Changing a nanobody against a Pseudonocardia ATPase domain

The target is an ATP-binding region ATPase domain protein from Pseudonocardia, possibly just one domain of it. The binder is a 112-residue nanobody.

Target sequence: MLVTIHQPRPDELADVREQVREALRDMDIAPDGEVGAAVVIVADELAVNAVTHARTPFAVSVEPRRDEVGREVVRVAVSDGAWSVQGGPETVTDGRPRLGLPMVRGLSVRWGIETRDEGKTVWADVRR

Starting design: EVQLVESGGGLVQAGGSLRLSCVASGIDVSTSILAWYRQPPGNERDWVATILLEKILYADSVKGRFTVSRDNAKNTLYLQMNSLEPEDTATYYCWDQTNGIWGQGTLVTVSS

Numbering runs sequentially along each chain and follows no antibody scheme. All structures and effects on binding here are computed predictions, not measurements.

The starting design sits against a mostly helical surface. The binder's CDR2 residues T50, L52, K55 and L57 lie along the target stretch from G33 to I41, with L57 also reaching target L107. In CDR1, I33 rests on target D44, while Q97 in CDR3 hydrogen-bonds to that aspartate and to the backbone of target I41. From the framework, W47 covers target P102, M103, G106 and L107, W102 leans on target L99, and Y37 hydrogen-bonds to the L99 backbone.

Each candidate changes the binder and is compared with the parent sequence, meaning the best design so far.

Candidate 1. Problem: What is the expected affinity change for the I33H variant? Solution: A decrease. The parent's I33 rests against target D44, and with histidine there the binder cannot be placed reliably. A polar ring might seem a good partner for an aspartate, but the result suggests that isoleucine's branched, nonpolar shape matters more.

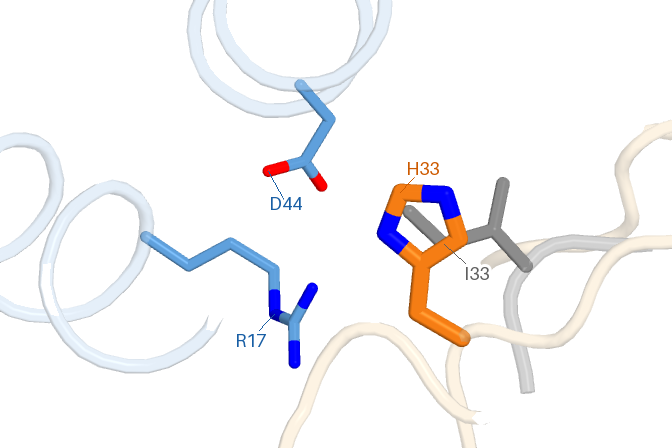
I33H near target R17 and D44, with the old side chain gray, the new one orange and target residues blue. Throughout, dashed lines are the polar contacts of just the one model drawn; only those that persist from model to model count as bonds in the text.

Candidate 2. Problem: Would ordering Q97P be expected to give a better binder than the parent sequence? Solution: No, a worse one. Glutamine's hydrogen bonds to target D44 and the I41 backbone give way to an uncertain binding mode. Proline has no side-chain amide to make them, and may also distort CDR3.

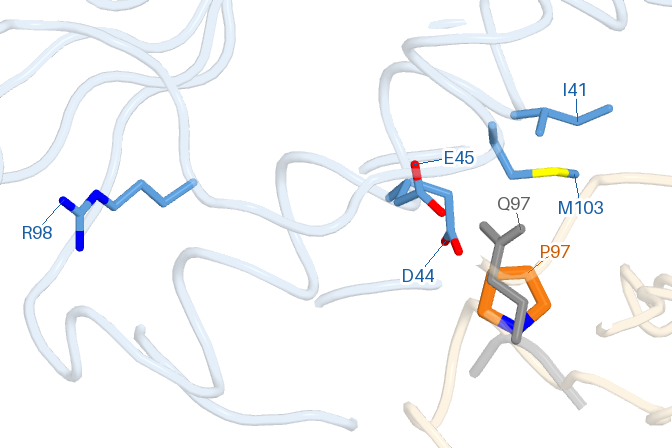
Q97P beside target I41, D44, E45, R98 and M103.

Candidate 3. Problem: Would K55L be predicted to bind any differently from the parent sequence? Solution: Yes, more weakly. K55 lies across target G33, E34 and A37, where a loop enters a helix, whereas the leucine variant finds no dependable placement. A bulky, wholly nonpolar group probably suits this partly polar edge poorly.

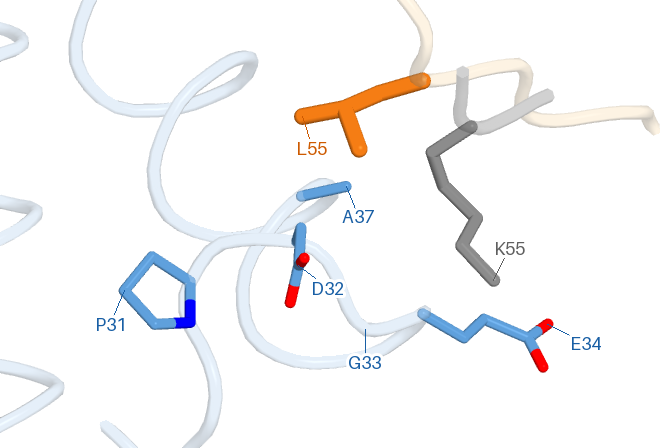
K55L near target P31, D32, G33, E34 and A37.

Candidate 4. Problem: Does Q97F reduce predicted binding? Solution: Yes, it reduces it. The complex is no longer modelled with confidence. Phenylalanine cannot replace glutamine's hydrogen bonds to target I41 and D44, and its ring may crowd the helix.

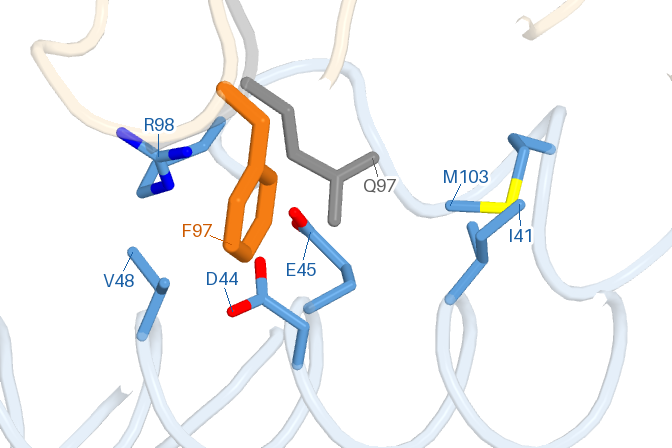
Q97F laid onto the parent's pose, with target I41, D44, E45, V48, R98 and M103.

Candidate 5. Problem: In what direction, if any, would L57I move predicted binding? Solution: Downward. L57 fits against target A38 and L107, which belong to different helical stretches, and its isomer leaves the docking in doubt. Both are hydrophobic, so the likely cause is shape: isoleucine branches closer to the backbone.

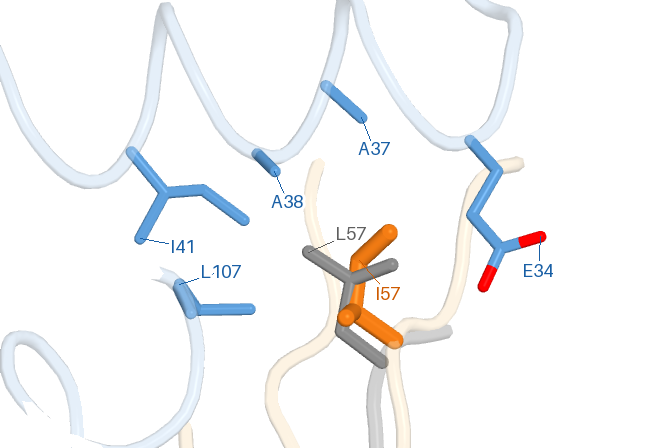
L57I among target E34, A37, A38, I41 and L107.

Candidate 6. Problem: What is the expected affinity change for L53F? Solution: None to speak of. L53, in CDR2, only grazes target R21, and phenylalanine makes no lasting contact. The position seems too peripheral for the extra bulk to matter, and the parent sequence stays.

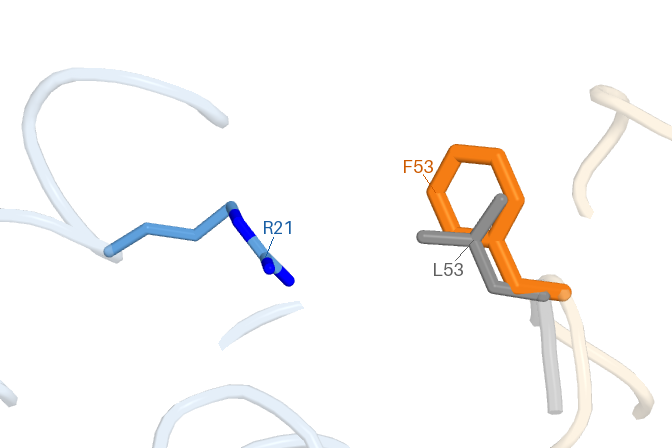
L53F near target R21.

Candidate 7. Problem: Would ordering I33N be expected to give a better binder? Solution: No, a worse one. Replacing the isoleucine that rests on target D44 again leaves no trustworthy complex. Asparagine is smaller than histidine, so the shared problem is plausibly lost nonpolar packing more than excess size.

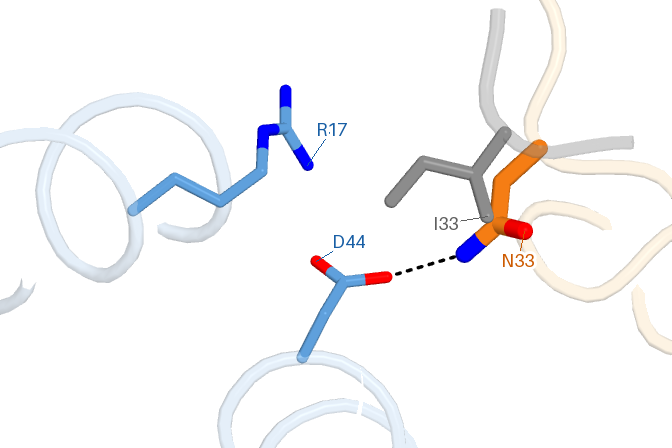
I33N near target R17 and D44.

Candidate 8. Problem: Would T50D be predicted to bind any differently from the parent sequence? Solution: Yes, more weakly. T50 sits against target I41, and the aspartate variant has no well-defined position on the target. Burying a negative charge against a hydrophobic side chain is probably costly, because the charge loses water and gains no partner.

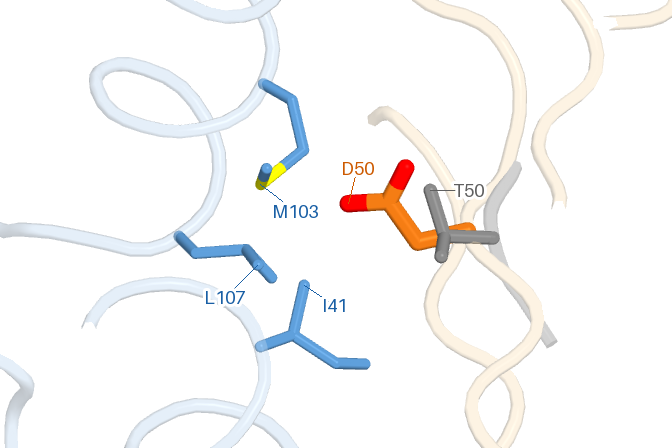
T50D laid onto the parent's pose, with target I41, M103 and L107.

Candidate 9. Problem: Does Q97Y reduce predicted binding? Solution: Yes, it does. The arrangement in which glutamine bonds to target I41 and D44 is no longer predicted reliably. Tyrosine can hydrogen-bond, but its hydroxyl sits beyond a rigid ring and presumably cannot take the amide's place.

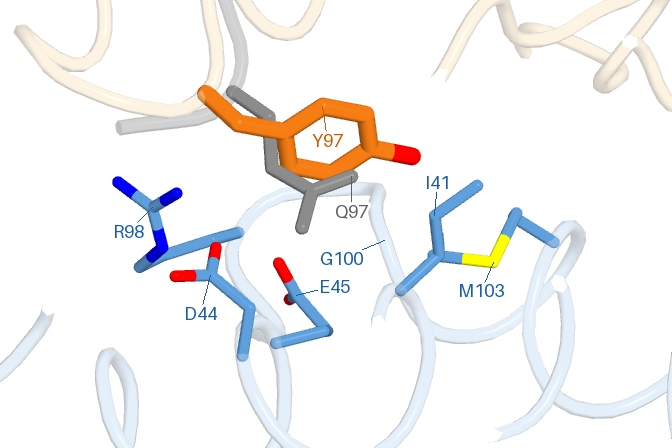
Q97Y laid onto the parent's pose, with target I41, D44, E45, R98, G100 and M103.

Candidate 10. Problem: In what direction, if any, would Q97M move predicted binding? Solution: Downward. Methionine resembles glutamine in size and flexibility, yet it too leaves the binder's placement uncertain. With the other changes here, this points to the amide's hydrogen bonds with target I41 and D44 as the feature that counts.

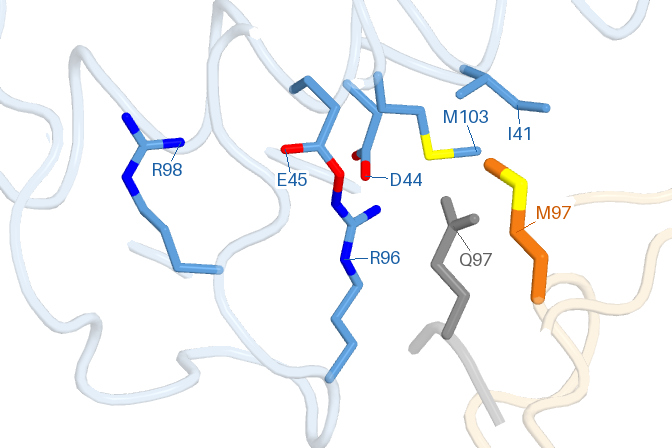
Q97M beside target I41, D44, E45, R96, R98 and M103.

Candidate 11. Problem: What is the expected affinity change for L53I? Solution: Essentially none. The faint touch on target R21 disappears. Elsewhere, binder Y37 picks up target P102 and binder L57 picks up target A37, without a predicted benefit. Position 53 again looks tolerant, and the starting design remains the parent sequence.

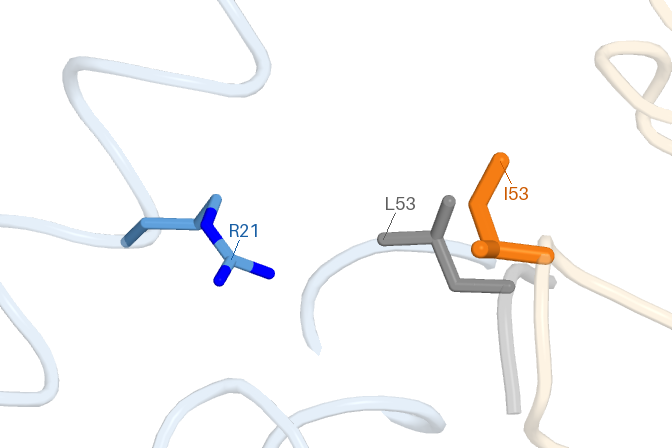
L53I near target R21.

Candidate 12. Problem: Would ordering G100D be expected to give a better binder? Solution: Yes, a better one. The binder's G100, in CDR3, has no consistent target contact, whereas aspartate lies against target R98 and forms a salt bridge with it. Binder Y37 also gains contact with target P102, and binder Q97 with target M103. The charge pair probably drives the improvement by tying CDR3 to a target loop. G100D joins the parent sequence.

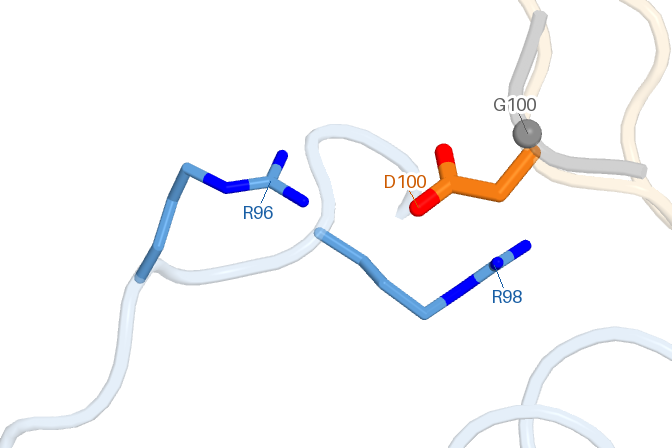
G100D beside target R96 and R98.

Candidate 13. Problem: Would L57V be predicted to bind any differently from the new parent sequence? Solution: Yes, far more weakly. L57 now spans target E34, A38 and L107, and with valine no convincing complex emerges. Valine shares isoleucine's early branch and is shorter still, which suggests that the site needs leucine's shape and reach.

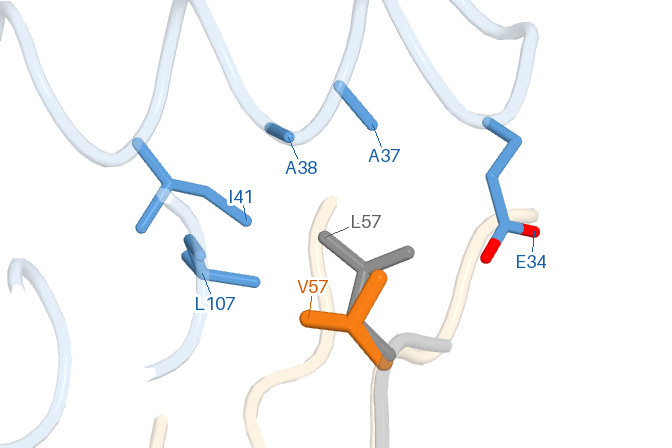
L57V among target E34, A37, A38, I41 and L107.

Candidate 14. Problem: Does L52K reduce predicted binding? Solution: Yes, sharply. L52 covers target V40 and I41, a hydrophobic patch on the helix, while the lysine variant cannot be docked with any certainty. It probably gives up a snug nonpolar fit and brings a charge to a surface that cannot satisfy it.

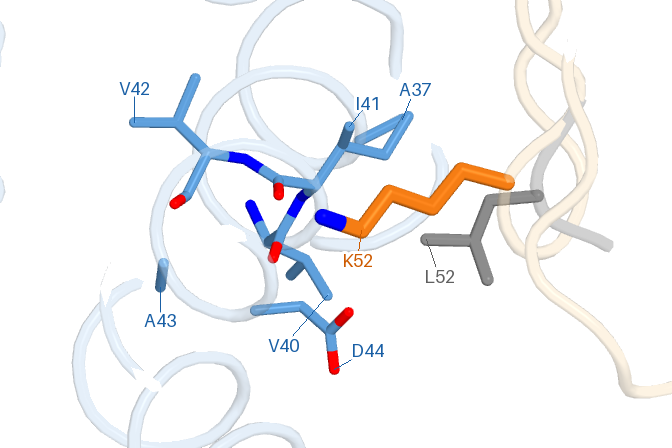
L52K laid onto the parent's pose, with target A37, V40, I41, V42, A43 and D44.

Candidate 15. Problem: In what direction, if any, would K55T move predicted binding? Solution: Upward, by a wide margin. Lysine lies over target G33, E34 and A37; threonine keeps the A37 contact and adds a hydrogen bond to the backbone of target D32. A positive charge is evidently unnecessary. A short polar side chain seems to suit this edge, offering a hydroxyl that the leucine tried earlier lacks. K55T is carried forward with G100D.

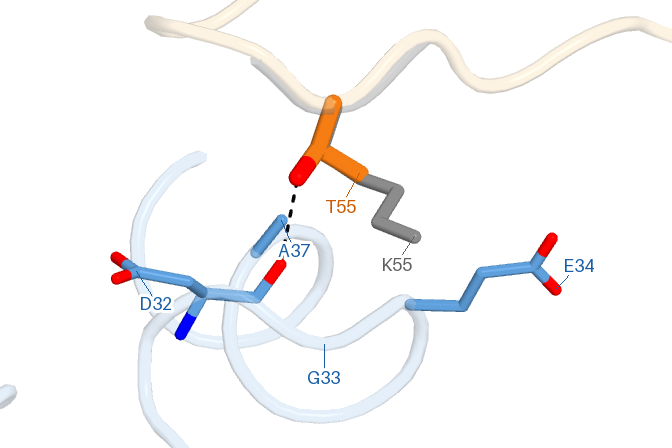
K55T beside target D32, G33, E34 and A37.

Candidate 16. Problem: What is the expected affinity change for V29I? Solution: None of note. Neither valine nor isoleucine at this CDR1 position stays in touch with the target, so the added carbon apparently has nothing to contribute. The parent sequence keeps V29.

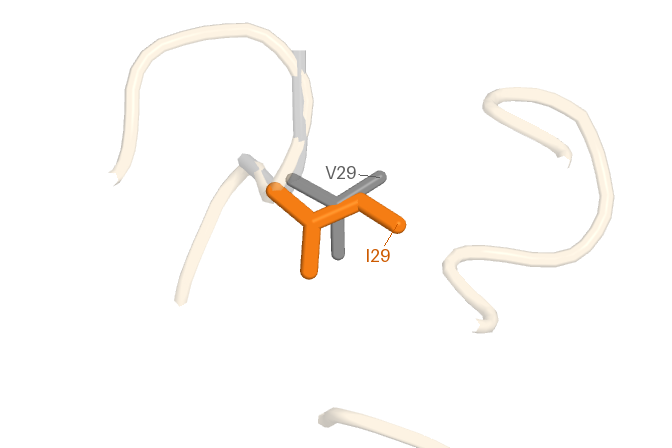
V29I, with no target residue close enough to be drawn.

Candidate 17. Problem: Would ordering I33H on the current parent sequence be expected to give a better binder? Solution: No, a much worse one. I33 now touches target I41 as well as D44, and histidine once more leaves the complex unresolved. The gains elsewhere do not rescue it, supporting the idea that this position needs nonpolar packing.

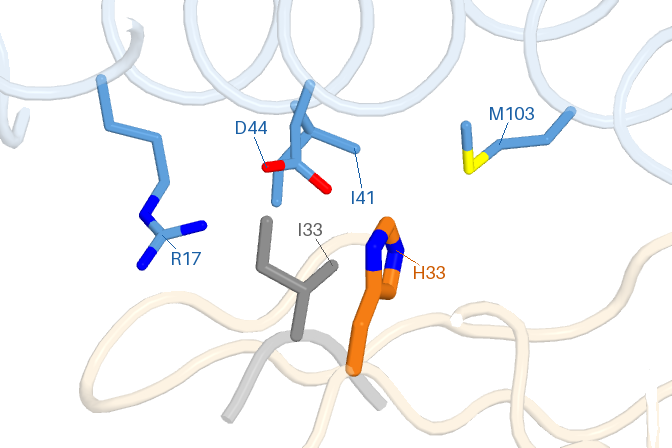
I33H near target R17, I41, D44 and M103.

Candidate 18. Problem: Would T50S be predicted to bind any differently from the parent sequence? Solution: Yes, more strongly. Threonine presses on target I41 and M103, while serine only brushes them, so the contacts do not explain the gain. Dropping a methyl group may let neighbors settle closer, and serine, unlike aspartate, brings no charge. T50S is kept.

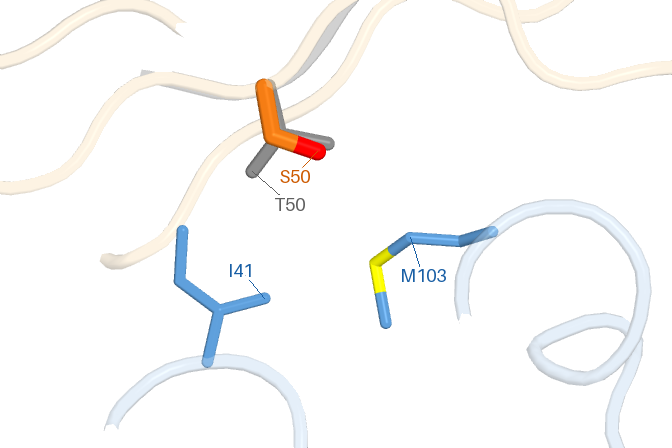
T50S beside target I41 and M103.

The best design overall carries T50S+K55T+G100D. It is predicted to bind far better than the starting design, and its interface is modelled with confidence.

Final design: EVQLVESGGGLVQAGGSLRLSCVASGIDVSTSILAWYRQPPGNERDWVASILLETILYADSVKGRFTVSRDNAKNTLYLQMNSLEPEDTATYYCWDQTNDIWGQGTLVTVSS

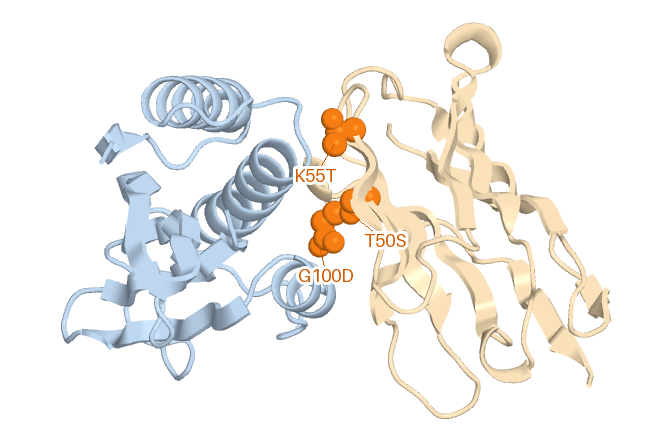
The whole final complex, with the target pale blue, the binder pale orange and the side chains that differ from the start as orange spheres.

What does this target want from a binder? The predictions favor closely fitted nonpolar side chains on its helices: binder I33 against target I41 and D44, L52 against V40 and I41, and L57 against E34, A37, A38 and L107. Next to them, binder position 50 does best small and uncharged, as serine.

They also favor precisely placed polar groups. Binder Q97 hydrogen-bonds to target D44 and the backbone of I41, and in the final model its own backbone bonds to target R98. Binder T55 reaches the backbone of target D32, and binder D100 pairs with target R98.

Other contacts in the final model go untested by any candidate. Binder Y37, W47, W95 and W102 lay aromatic side chains over the target stretch from L99 to L107, and binder T98 touches target L13 and hydrogen-bonds to D44.

On the binder, the predictions argue against replacing Q97, putting polar residues at 33, burying a charge at 50 or 52, using leucine at 55, or swapping L57 for a side chain that branches near the backbone. The hydrophobic swaps tried at 29 and 53 make little predicted difference.